# Tuning a minibinder against a bacterial mRNA interferase

The target was a bacterial mRNA interferase.

Target sequence: MVVKYTPKQKDIVYVDFNPTKGHEQKGYRPAVVISTDTFNKFTKMVIVCPITSNTKEFPTHYLLKETKQVTGSVLCEHIRSIDYEDRKVKFVEKMTDNDFSYVMSLLEACLSE

Starting minibinder: DEESLEKAKRILRKKFGDEDPEVEERFIRALQNMEKKAEEGDPDEFRKALKKFQALVDEAAEKNPSARVAFLLALYTFILALAKRS

Structure prediction before any mutation:
């Protein structure tokens, strides 16, 4: 009866980061889906960046500007791959193209020089 | 697919260069194994290979947290090329 949510690019979701290594006190947290729908379906995984309410300035953190429900900063350097079939993942809202383009720019900057 | 593998190699080499050639080589072999399993058409074996790559990423990131970005973007690039072929 439960409809399984399949994450899509630019979705902001809650996901459990801790089932094997994290602690429950840090577990269920918001994140943005970076990977395309093609990747997600092909691999049954998602690549995500966590979002923290700690908005202290840092070069690889992007402060969200246009979200309606989630506030905070995207931690681009904490990018992770997650097997979404083995975890509870809940949709919250879709990130705007404007916020997302800045997140992608920071990720690309991590690869350059 | 040589083009996909070469692009993934470039990402890994830019991040690790000459300092960790054994790490780079292990990741390249893992990508090649993933490609082989995808071509064989067994989704369970492909997912096993993918999880092994993920474990290697986690191991490398413990020593060098910035390595996670490079390896995941290399994986991302490689997988998109594989999906395009099917």
């Amino acid at each position: 009866m439960v409809v399984k949510y399949t994450p899509k690019q630019k979705d902001i979701v809650y996901v459990d980061f801790n089932p094997t290594k994290g602690h429950e006190q840090k577990g269920y947290r918001p994140a943005v889906v970076i990977s395309t729908d093609t990747f997600n379906k092909f691999t049954k995984m998602v690549i995500v960046c966590p979002i923290t309410s700690n908005t202290k300035e840092f070069p690889t953190h992007y402060l969200l500007k246009e979200t309606k429900q989630v506030t905070g900063s995207v931690l681009c350097e904490h990018i992770r791959s997650i097997d979404y079939e083995d975890r509870k993942v809940k949709f919250v809202e879709k990130m705007t193209d404007n916020d997302f383009s800045y997140v992608m720019s920071l990720l690309e900057a991590c690869l350059s020089e | 697919d040589e083009e996909s593998l070469e692009k993934a190699k470039r990402i890994l080499r830019k991040k690790f260069g000459d300092e960790d050639p054994e790490v780079e080589e292990r990741f390249i072999r893992a990508l090649q194994n993933m490609e082989k399993k995808a071509e064989e058409g067994d989704p369970d074996e492909f997912r096993k290979a993918l999880k092994k790559f993920q474990a290697l990423v986690d191991e490398a990131a413990e020593k060098n947290p910035s390595a996670r970005v490079a390896f995941l973007l290399a994986l991302y690039t490689f997988i998109l090329a594989l999906a395009k072929r099917s």

Every structure and outcome here was computed, so each verdict reflects a predicted interface rather than an experiment.

## L50D and L72A

With L50D and L72A, the modelled interface deteriorated. The binder's L50 had rested against target T43 and M45, and its L72 against target I79 and R80. The mutant had no reliable pose, possibly because a charge and a small methyl group could not replace two hydrophobic anchors.

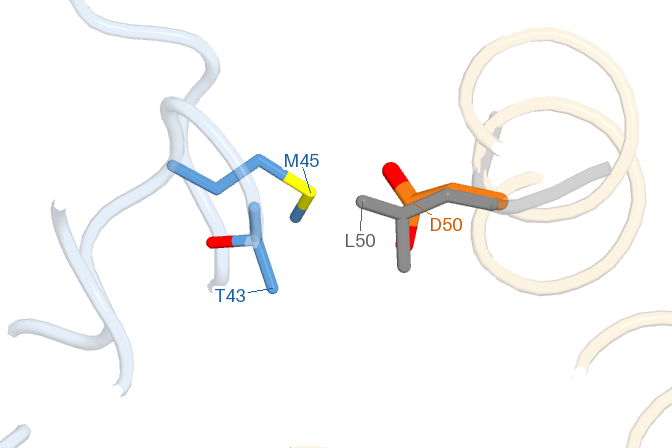
L50D beside target T43 and M45, with the mutant overlaid on the earlier pose (old side chain gray, new orange, target blue). The close-ups each come from a single predicted structure, whose polar contacts are dashed; the text counts only contacts that most of the models share.

## E19R and Y76N

The E19R and Y76N mutant was predicted to bind far better and became the working design. Binder Y76 had lain against target S35, T36, F39 and I47. Asparagine retained S35, F39 and the hydrogen bond to T36's backbone, adding another to T36 itself, while binder L72 now reached I47. A compact amide plausibly suited this partly polar site. Position 19 made no steady contact, though its contribution was not isolated.

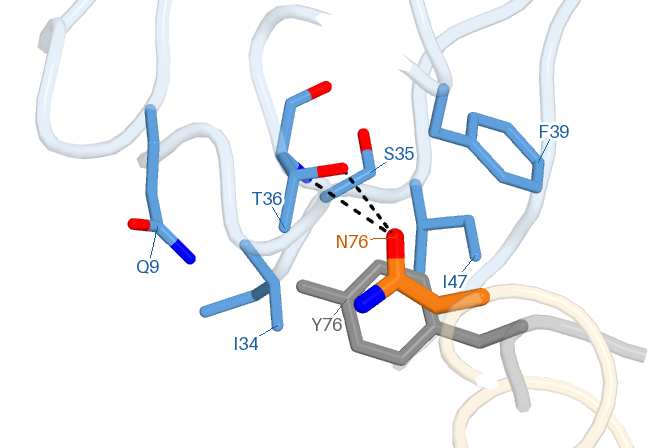
Y76N among target S35, T36, F39 and I47.

## I79M and A83G

Combining I79M with A83G ranked far lower. The binder's I79 had touched target F39, F42 and T43, whereas methionine kept only F39. Glycine gave up alanine's contact with F42, so both substitutions thinned the packing around that ring.

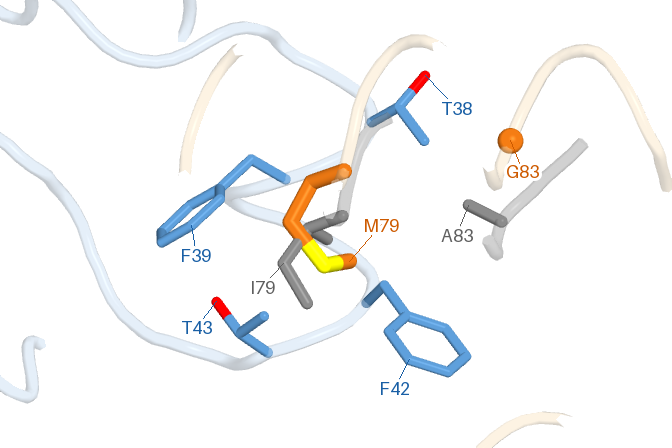
I79M and A83G near target T38, F39, F42 and T43.

## K15E and N76S

K15E with N76S was computed to be unfavorable. Glutamate still touched target L111 but lacked lysine's hydrogen bonds to the C110 and L111 backbone. Serine, perhaps too short, lost both of asparagine's bonds to target T36.

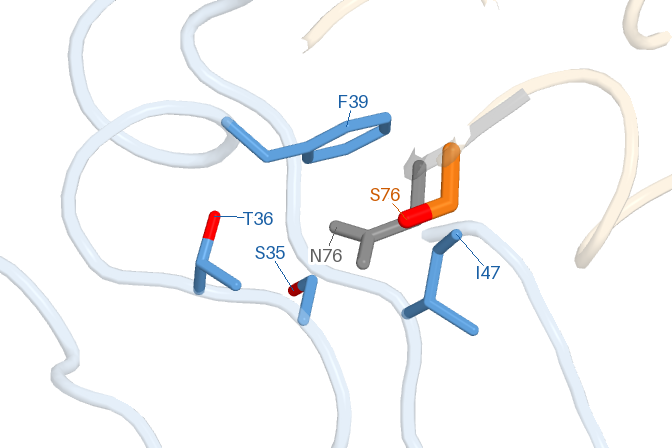
N76S beside target S35, T36 and F39.

## P65K, R68L, V69W and A70Y

The mutant carrying P65K, R68L, V69W and A70Y was predicted to bind far worse, and it adopted a different pose. Binder V69 had nestled among target I79, L107 and C110; tryptophan, possibly too bulky there, lay against E77 instead. L68 only grazed target H78, and the other two new residues found no steady partner.

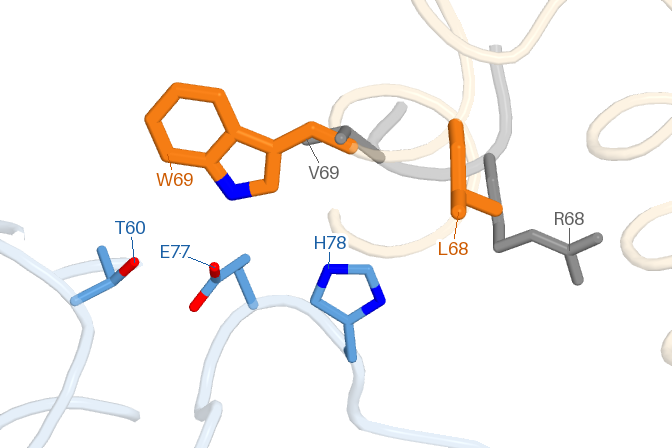
V69W and R68L near target T60, E77 and H78, with the old binder overlaid on the new pose.

## I11Y, P65H, I79N and A83M

With I11Y, P65H, I79N and A83M, the modelled interface deteriorated sharply. The pose shifted, Y11 lost isoleucine's contact with target L111, and H65 had no steady partner. Binder N79 kept only target F39, while M83 met T36 instead of F42.

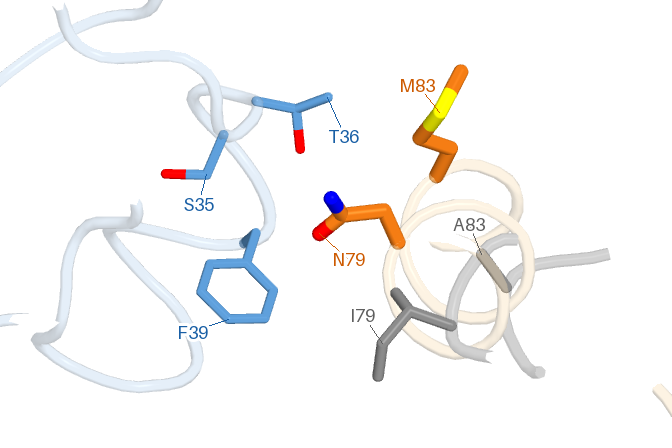
I79N and A83M near target S35, T36 and F39, with the old binder overlaid on the new pose.

## L50S and A83V

L50S plus A83V ranked lower. Serine lost target T43 and scarcely reached M45. Valine added target T38 to its F42 contact, but any benefit was apparently outweighed.

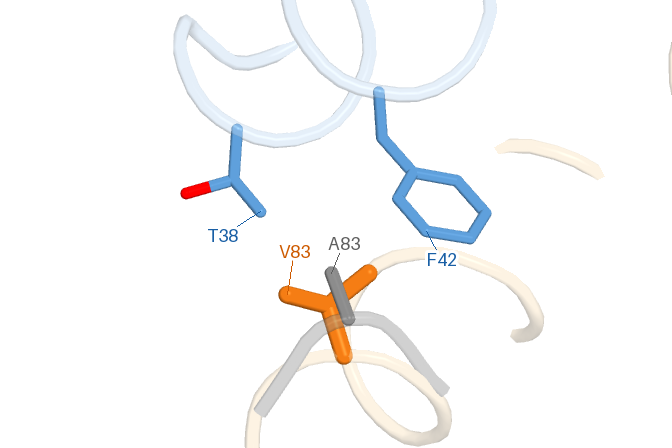
A83V against target T38 and F42.

## K15L and A83I

Pairing K15L with A83I was computed to be highly unfavorable. Isoleucine touched target T38 and F42, as valine had. L15, however, made no steady contact, and binder I11 also left L111, suggesting that the first helix had loosened its hold.

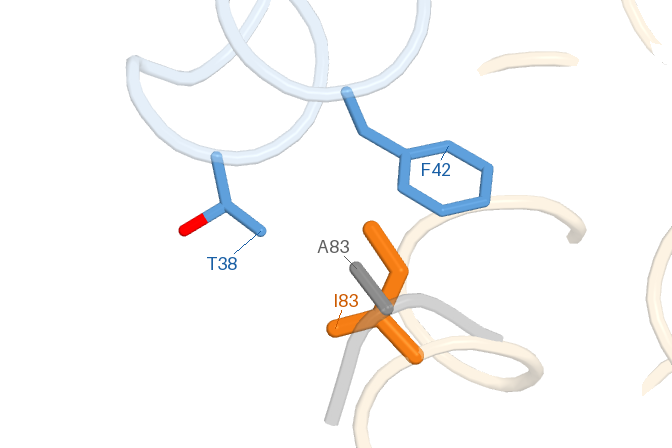
A83I against target T38 and F42.

## L80D and S86Q

The modelled interface improved with L80D and S86Q, and both were carried forward. Binder L80 had leaned on target T38; aspartate instead touched T36 and hydrogen-bonded to it, a natural pairing of carboxylate and threonine. Q86 packed against target F42, which serine had only brushed. Either substitution could have supplied the gain.

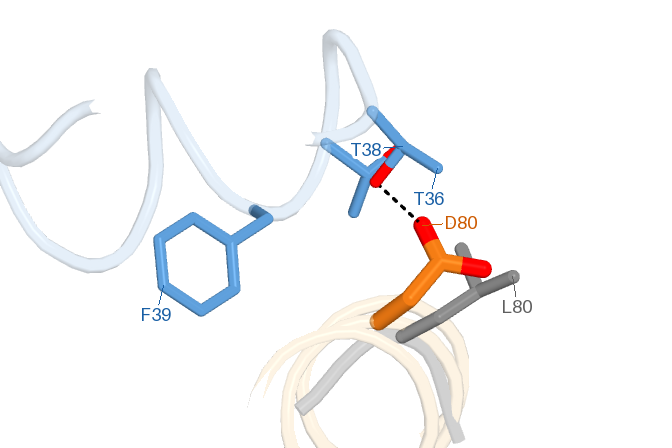
L80D near target T36, T38 and F39.

## D44A and Q54L

D44A and Q54L left the ranking essentially unchanged and were not kept. Binder position 44 had no steady contact either way. Leucine retained target M45 and replaced glutamine's hydrogen bond to S81 with packing, suggesting that the bond was dispensable.

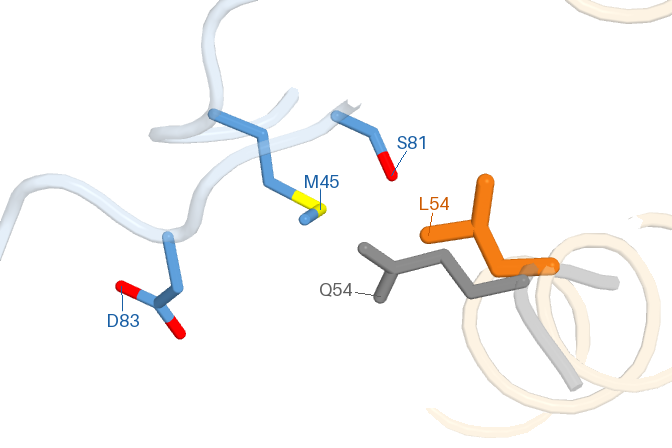
Q54L near target M45, S81 and D83.

## A38N and R47Q

A38N with R47Q was predicted to bind about as well, so the working design stood. Binder position 38 still only skimmed target F42. Glutamine lost arginine's salt bridge to target D83 but preserved the hydrogen bond to T43's backbone, perhaps the more useful interaction.

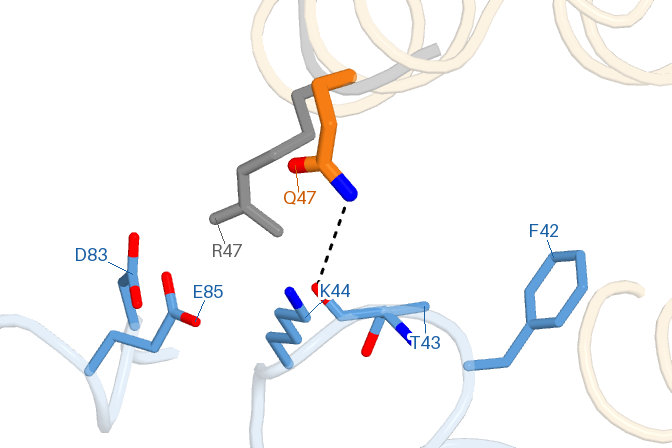
R47Q near target T43, K44 and D83.

## R47A, L50F, L73F and A83V

Together, R47A, L50F, L73F and A83V ranked far lower. Alanine lost both of arginine's polar links. F50 kept leucine's partners, F73 added target M104 and E108 to L107 and L111, and V83 added T38. Yet binder K15, K51 and Q54 each lost a contact, hinting that the added bulk disturbed the fit.

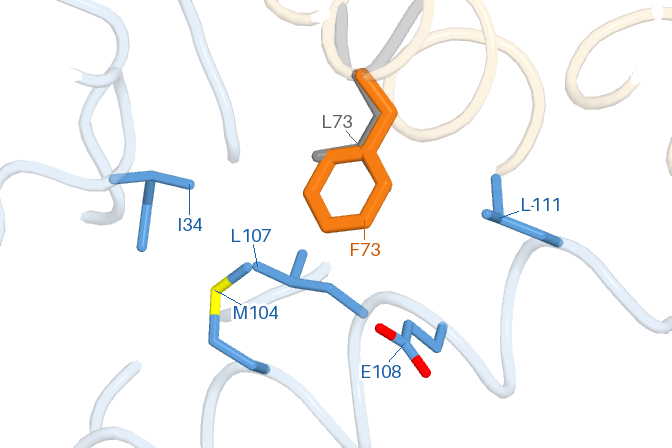
L73F among target M104, L107, E108 and L111.

## F46Q and R68E

F46Q and R68E made the modelled interface much worse. Binder F46 had packed against target F42 and T43, but glutamine hardly reached F42. Glutamate removed the like-charge pairing with target R80, yet only grazed that residue and target I79. Lost packing may have outweighed any electrostatic relief.

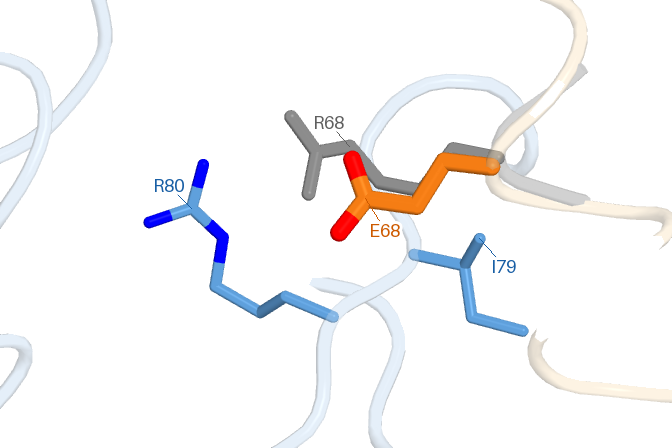
R68E beside target I79 and R80.

## K14Q, D44A, R68A and A83G

K14Q, D44A, R68A and A83G were computed to be roughly neutral and were not adopted. Q14 kept target L111 without lysine's salt bridge to E108, A44 made no steady contact, and A68 and G83 largely withdrew from the target. This tolerance hinted that I79M and F46Q had been the costlier halves of their pairs, although neither was tested alone.

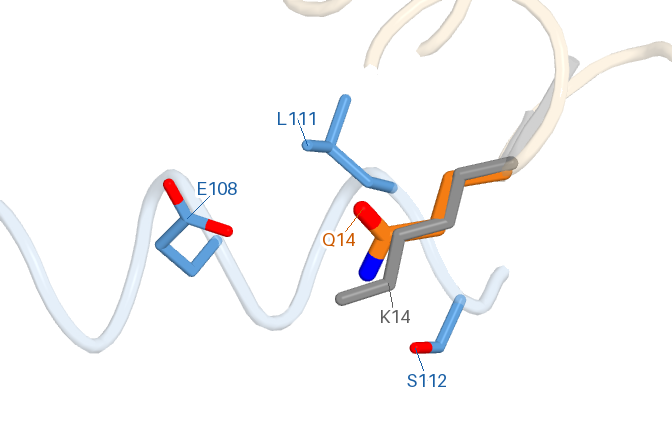
K14Q near target E108, L111 and S112.

## K15F, A38V, F53Y and R85Q

The K15F, A38V, F53Y and R85Q mutant was predicted to bind better and became the working design. F15 stayed against target L111 without lysine's hydrogen bond to C110's backbone. V38 packed against target F42, which alanine had barely reached, and binder I79 regained T43, though Q86 left F42. Positions 53 and 85 had no steady contacts. Better hydrophobic packing was a plausible cause, but no substitution was isolated.

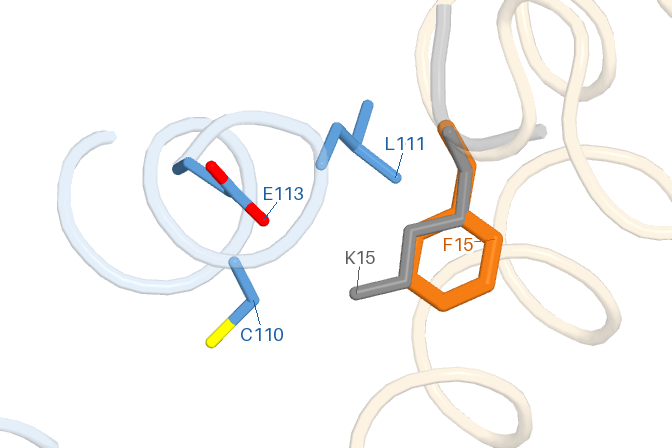
K15F near target C110, L111 and E113.

## K14F, L50F, K51G and D80E

K14F, L50F, K51G and D80E proved highly unfavorable in the model. Glycine lost the salt bridge to target D83. F14 gained target S112, F50 gained F39, and E80 gained T38 while still bonding to T36. Meanwhile binder I11, Q54 and K84 lost contacts, so the larger side chains may have displaced their neighbors.

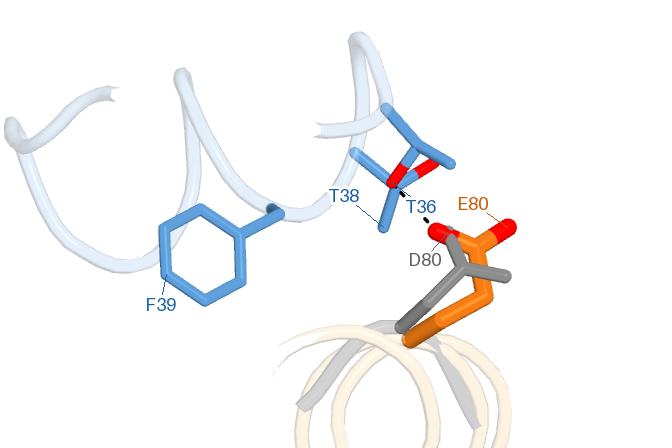
D80E near target T36, T38 and F39.

## K14W and F46L

K14W with F46L ranked far lower. Tryptophan touched target L111 and S112, and leucine still met F42. Binder R47 and I79 both lost their hold on target T43, but the contacts did not clearly explain so large a drop.

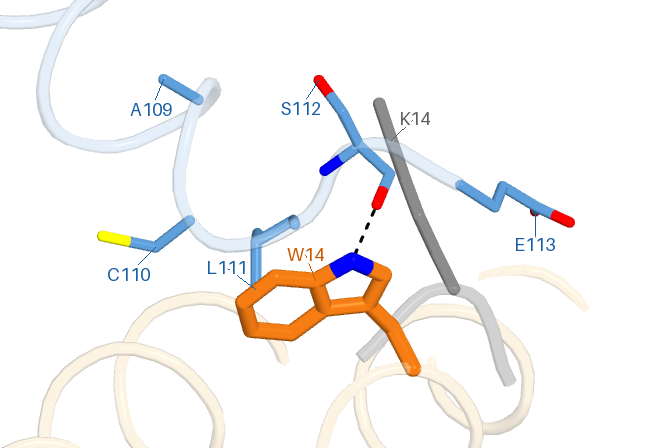
K14W near target C110, L111 and S112.

## What this target wants from a binder

The best design carried E19R, Y76N, L80D, S86Q, K15F, A38V, F53Y and R85Q. It ranked far higher than the start, with a confidently predicted interface.

Final sequence: DEESLEKAKRILRKFFGDRDPEVEERFIRALQNMEKKVEEGDPDEFRKALKKYQALVDEAAEKNPSARVAFLLALNTFIDALAKQQ

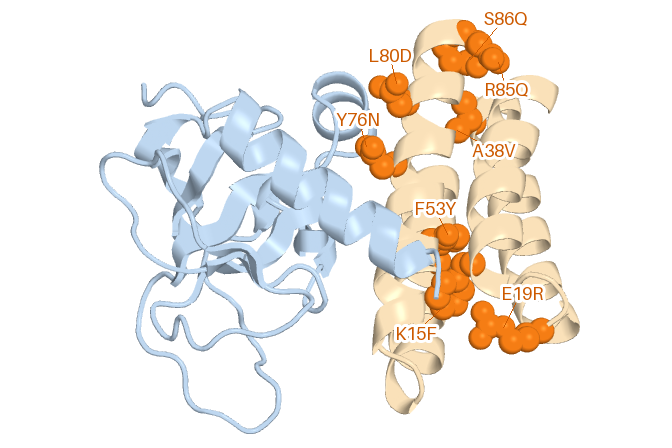
The final complex, with the target pale blue, the binder pale orange and side chains that differ from the start as orange spheres.

The predictions favored well-fitted hydrophobic side chains over target F39, F42, T43 and M45, supplied by binder V38, F46, L50 and I79. Binder V69, L72 and L73 covered a second patch spanning target I47, I79, L107 and L111, while I11 and F15 also leaned on L111.

Around target T36, the model preferred compact polar partners, namely binder N76 and D80. Binder position 47 appeared to need a hydrogen-bond donor for the T43 backbone, and K51 paired with target D83. Binder positions 44, 54 and 68 seemed more forgiving.

The predictions argued against replacing binder F46, L50 or I79, putting large aromatics at 14 or 69, and growing position 83 beyond alanine. Every mutant that did so ranked lower, often despite new contacts, although each also carried other substitutions.